# Mutating a minibinder against a bacterial cupin domain-containing protein

The target is a cupin domain-containing protein from bacteria.

Target sequence: MLREILTDRSDVLVRRVVLEPGEAMPWHTDPCRRFTVVVRGERIAIEFRDSGERITVPVHPGLADWDEPDPRVHRAVNDGTVPYEEVVLFFRDPPGCDPQPEHPGSA

Starting binder sequence: QTLEELLKELEKKFKNVMSKDDFRETRRLMKKAIKILNQKNPDKRELMRTFEKILKRLREAIAKVEDKKENIKLGDFYDYVKYAKRVYLSKVQ

All structures and binding outcomes here are computed predictions, not laboratory measurements.

## 1. I72L

Binder Ile72, on helix 4, rests against Ser51 in a target loop. Compared with the starting design, I72L is predicted to give a better binder. Leu72 keeps that contact and also reaches the target's Asp50, although binder Tyr83 loses touch with target Ile55. Leucine's different branching may fit the loop better in this setting. The mutation is kept.

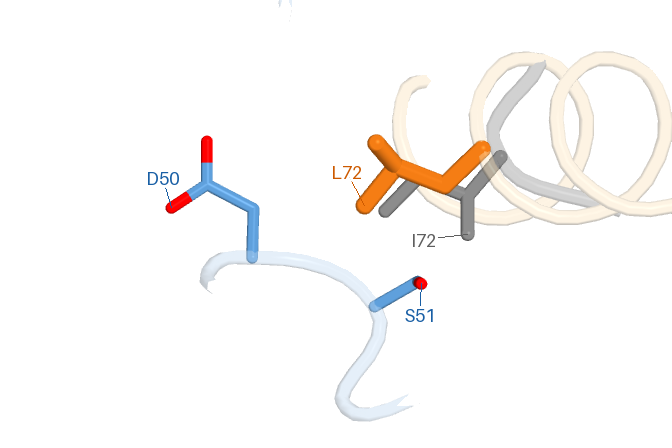
I72L beside target Asp50 and Ser51, with the old side chain in gray, the new one in orange and target residues in blue. In every panel, a dashed line is a polar contact in that particular model; the text goes by what most predictions agree on, which may be fewer bonds.

## 2. D76M

One helical turn along, binder Asp76 hydrogen-bonds to target Ser51 but lies against the similarly charged Glu53. With D76M in place, the binder is predicted to outbind the best design so far. Met76 lies across target Phe48, Glu53 and Ile55, and binder Tyr83 regains Ile55. Covering nonpolar surface and easing charge repulsion probably outweigh the lost hydrogen bond. D76M is carried forward.

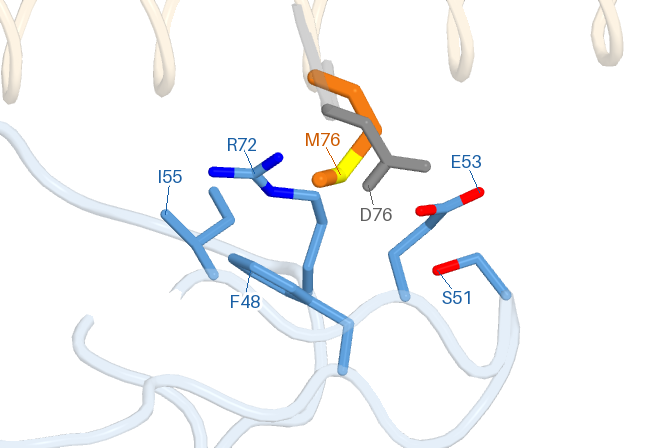
D76M among target Phe48, Ser51, Glu53, Ile55 and Arg72.

## 3. Y78N, D79Y and Y80I

On helix 4, Tyr78 grazes target Glu68, Asp79 forms a salt bridge with target Arg72, and both Asp79 and Tyr80 touch target Ile55. Together, Y78N, D79Y and Y80I seem highly unfavorable to predicted binding. Tyr79 contacts target Phe48, Ile55 and Arg72 and hydrogen-bonds to Asp70, but the salt bridge is gone. Ile80 hardly reaches Ile55, and Asn78 has no lasting partner. The losses may outweigh the gains, though no single mutation can be blamed. All are discarded.

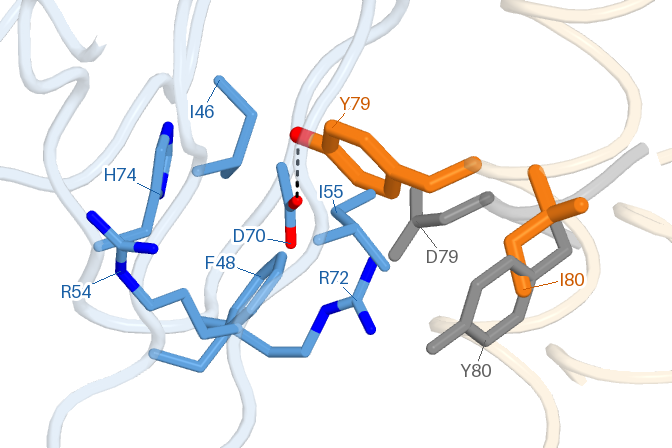
D79Y and Y80I near target Phe48, Ile55, Asp70 and Arg72.

## 4. N38K

Binder Asn38, on helix 2, makes no stable contact with the target. With N38K, binding is expected to stay about level with the best design so far. Lys38 finds no partner either, probably because it lies away from the interface. Asparagine stays.

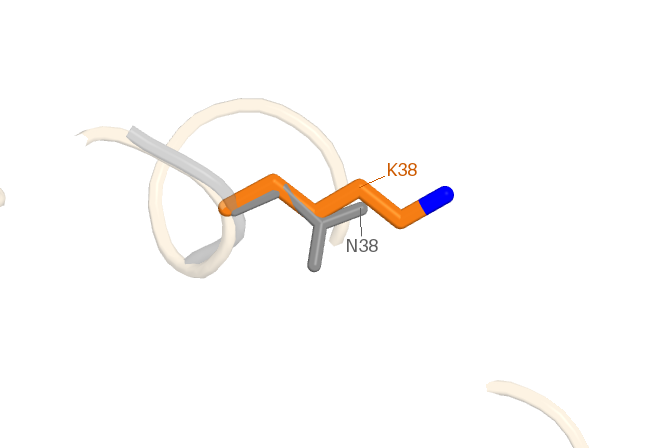
N38K, with no target residue close enough to be drawn.

## 5. Y78Q, K85L and R86K

Binder Tyr78 skims target Glu68, while Lys85 pairs with target Asp65. Binder Arg86 forms salt bridges with target Asp65 and Asp67 and hydrogen-bonds to the Trp66 backbone. Against the best design so far, Y78Q, K85L and R86K are predicted to leave a far poorer binder. The binder cannot be placed reliably, so its new contacts are unknown. Removing one positive charge and reshaping another plausibly loosens its hold on this acidic strand. The set is rejected.

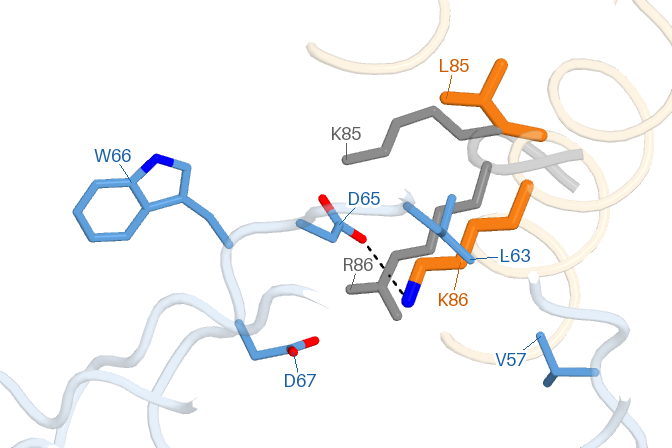
R86K and K85L near target Leu63, Asp65, Trp66 and Asp67.

## 6. Y80F and K85P

Binder Tyr80 leans on target Ile55, and Lys85 forms a salt bridge with target Asp65. With Y80F and K85P in place, the modelled binder falls far short of the best design so far. Neither new residue holds a contact, the binder shifts, and its Met76 leaves target Phe48 and Ile55. Proline removes a charge and may distort helix 4, but its effect cannot be separated from that of the lost tyrosine hydroxyl. Neither mutation is kept.

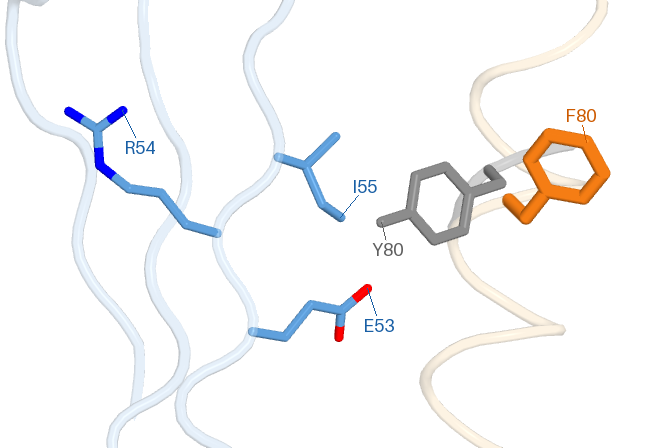
Y80F beside target Glu53, Arg54 and Ile55.

## 7. L72I and Y80R

In the best design so far, Leu72 no longer holds a steady contact, while Tyr80 still touches target Ile55. The pair L72I and Y80R seems favorable to predicted binding. Ile72 meets target Ser51, and Arg80 preserves the Ile55 contact, although binder Asp79 loses its own. Arginine may suit this spot because its long chain can pack while bringing positive charge near target Glu53. This design alone cannot apportion the credit, and both mutations are carried forward.

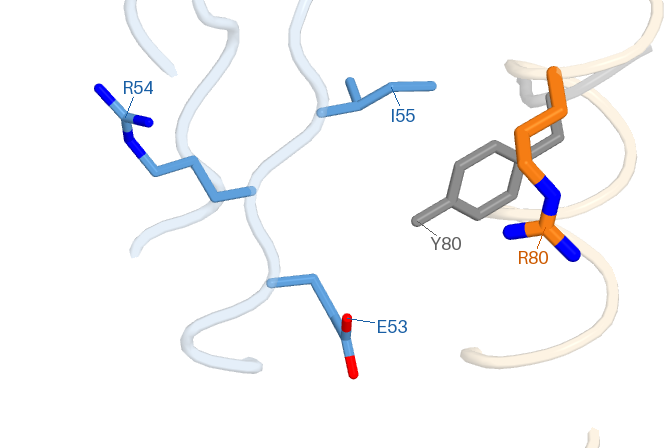
Y80R beside target Glu53, Arg54 and Ile55.

## 8. K82Q

Binder Lys82, on helix 4, forms a salt bridge with target Asp67. With K82Q, binding is expected to drop sharply relative to the best design so far. Gln82 only brushes target Asp65, Trp66 and Asp67, and binder Arg80 loses Ile55 as Asp79 regains it. A neutral amide apparently cannot replace a positive charge against this acidic strand. Lys82 is retained.

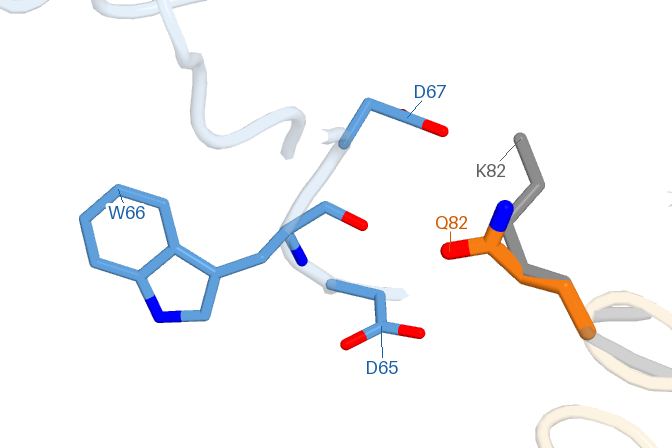
K82Q opposite target Asp65, Trp66 and Asp67.

## 9. E66P, M76D and Y78E

Binder Met76 covers target Phe48, Glu53 and Ile55, whereas Glu66, in a binder loop, and Tyr78 have no steady partners. Against the best design so far, E66P, M76D and Y78E are predicted to give a much poorer binder. Pro66 and Glu78 remain unengaged, and Asp76 trades methionine's packing for a like charge near Glu53. With Asp79 still present, this stretch of helix may be too acidic, although the proline could also contribute. None is kept.

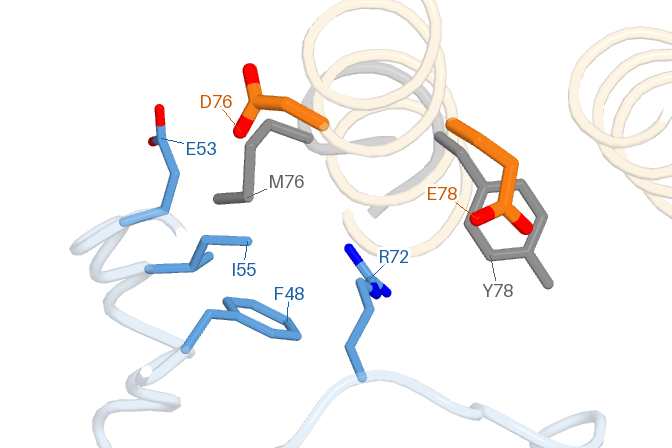
M76D and Y78E with target Phe48, Glu53, Ile55 and Arg72.

## 10. Y83K

Binder Tyr83, on helix 4, lies over the target's strand residues Ile55 and Val57. With Y83K in place, the binder is predicted to underperform the best design so far by a wide margin. Lys83 instead hydrogen-bonds to the backbone of target Thr56, and binder Met76 loses Phe48 and Ile55. A flexible, charged side chain is probably a poor substitute for a ring on this hydrophobic patch. Tyr83 stays.

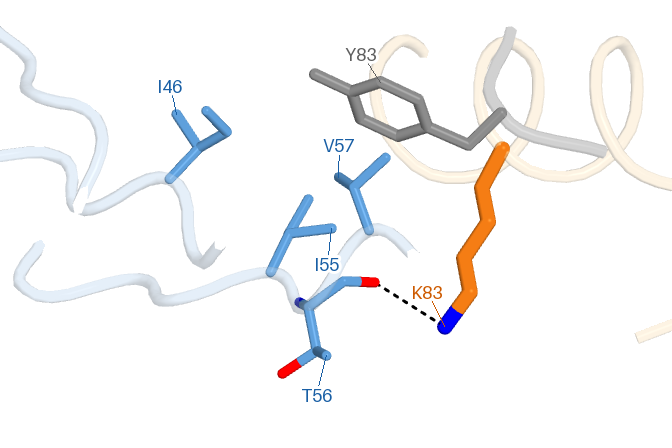
Y83K near target Ile46, Ile55, Thr56 and Val57.

## 11. D79N

Binder Asp79 pairs with target Arg72. Placed in the best design so far, D79N seems unfavorable to computed binding. The binder adopts a different pose, with Asn79 touching target Glu68 and hydrogen-bonding to its backbone. Since side-chain size hardly changes, the likely cause is losing the Arg72 salt bridge with nothing to replace it. The mutation is dropped.

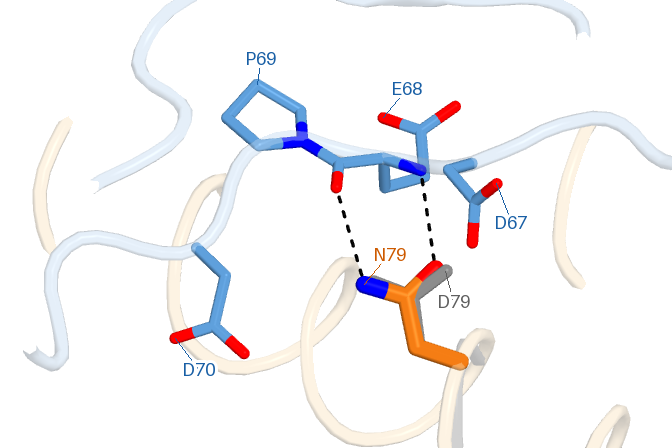
D79N near target Asp67, Glu68, Pro69 and Asp70, with the old binder laid onto the new pose.

## 12. S90P

Binder Ser90, near the end of helix 4, just reaches His60 in a target loop. With S90P, binding is expected to roughly match the best design so far. Pro90 sits more fully against His60, but this peripheral contact seems to add little, and proline may be tolerated so near the chain's end. Ser90 remains.

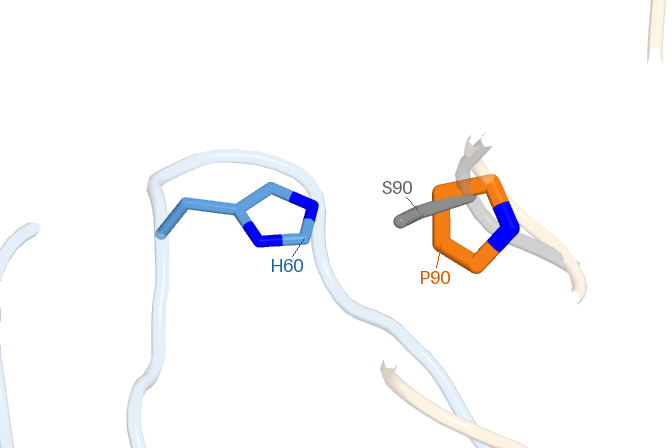
S90P beside target His60.

## 13. R59M

Binder Arg59, on helix 3, rests against Glu68 in a target loop. Against the best design so far, R59M is predicted to leave a far weaker binder. Met59 contacts target Asp70 and Pro71, the pose shifts, and binder Met76 comes away from Phe48 and Ile55. Arginine beside this acidic loop may help position the whole binder, and it is retained.

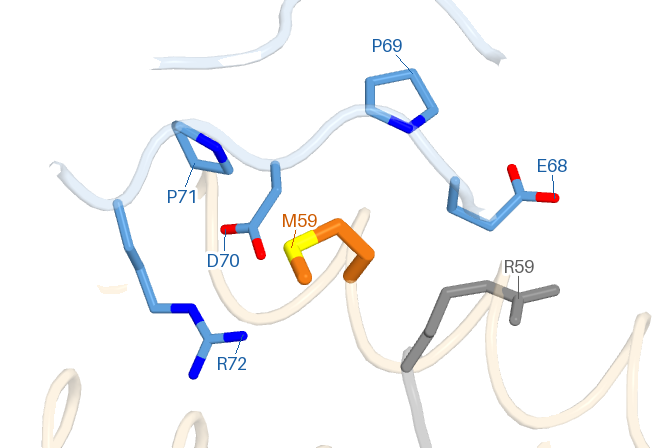
R59M beside the target segment from Glu68 to Arg72.

## 14. I72L

Binder Ile72 touches target Ser51, now in a design containing Met76 and Arg80. With I72L in place, the binder is predicted to underperform the best design so far. Leu72 touches Ser51 without reaching Asp50, and target Ile55 contacts binder Asp79 in place of Arg80. The same mutation helps in design 1, so the preference seems to depend on neighboring residues, though the contacts do not clearly explain how. Ile72 stays.

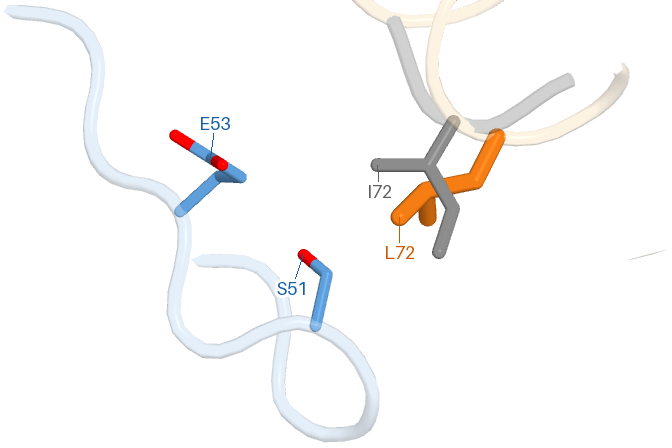
I72L near target Ser51 and Glu53.

## 15. R86I

Binder Arg86 engages the target's Asp65 and Asp67 side chains and Trp66 backbone. Introduced into the best design so far, R86I seems unfavorable to predicted binding. Ile86 rests on target Leu63 and Asp65, but this packing probably cannot repay the lost salt bridges and hydrogen bond. Arg86 is kept.

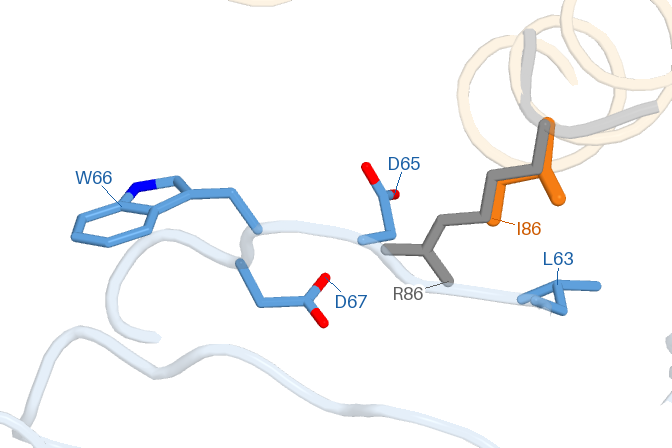
R86I opposite target Leu63, Asp65, Trp66 and Asp67.

## 16. M76D, D79A and K91Q

On helix 4, Met76 covers target Phe48, Glu53 and Ile55, Asp79 pairs with target Arg72, and Lys91 has no stable partner. With M76D, D79A and K91Q, binding is expected to increase relative to the best design so far.

Asp76 takes over the Arg72 salt bridge and hydrogen-bonds to target Ser51, despite the nearby negative charges of Asp50 and Glu53. Ala79 settles against target Phe48, while Gln91 remains unengaged. Binder Arg80 gains a salt bridge with Glu53, and Ile72 reaches Asp50. Aspartate at 76 may work here, unlike in design 9, because Asp79 no longer competes for Arg72, although no mutation is isolated. All three are kept.

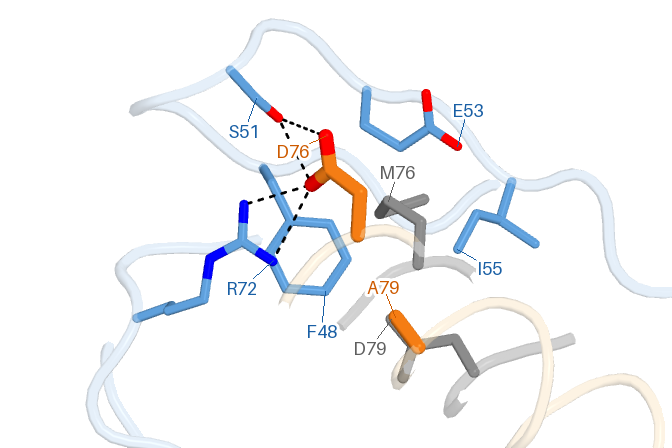
M76D and D79A among target Phe48, Ser51, Glu53, Ile55 and Arg72.

## What the target wants from a binder

Design 16 is the best overall, with a confidently modelled interface and far better predicted binding than the start. Because positions 72 and 76 revert, its net mutations are D79A, Y80R and K91Q.

Final binder sequence: QTLEELLKELEKKFKNVMSKDDFRETRRLMKKAIKILNQKNPDKRELMRTFEKILKRLREAIAKVEDKKENIKLGDFYARVKYAKRVYLSQVQ

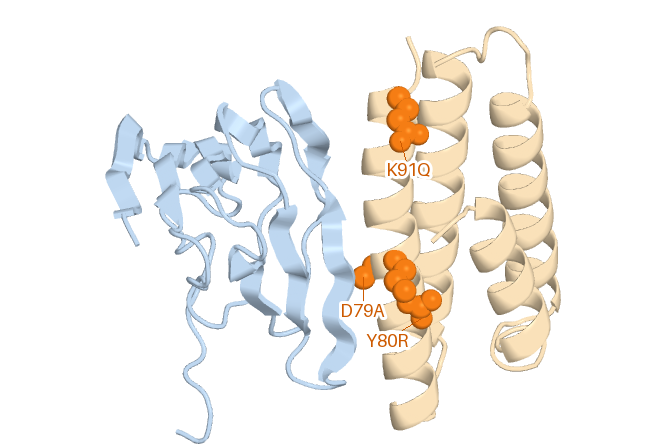
The final complex, with the target in pale blue, the binder in pale orange and side chains that differ from the start as orange spheres.

The predictions favor an interface carried by helix 4, with support from Arg59 on helix 3. Positive side chains at binder positions 82 and 86, and probably 85, should face target Asp65 and Asp67. Tyr83 should cover the target's hydrophobic Ile46, Ile55 and Val57.

Target Arg72 appears to need an acidic partner, at either binder position 76 or 79 rather than both. The best predicted arrangement combines Asp76 with a small Ala79 against target Phe48, Arg80 paired with target Glu53, and Ile72 against the Asp50–Ser51 loop.

The predictions argue against neutralizing binder positions 59, 82 or 86, putting lysine at 83, or leaving target Arg72 unpaired. Proline at 85 and a bulky ring at 79 are also suspect, though each appears only alongside other mutations. The substitutions tried at 38 and 90 make little predicted difference.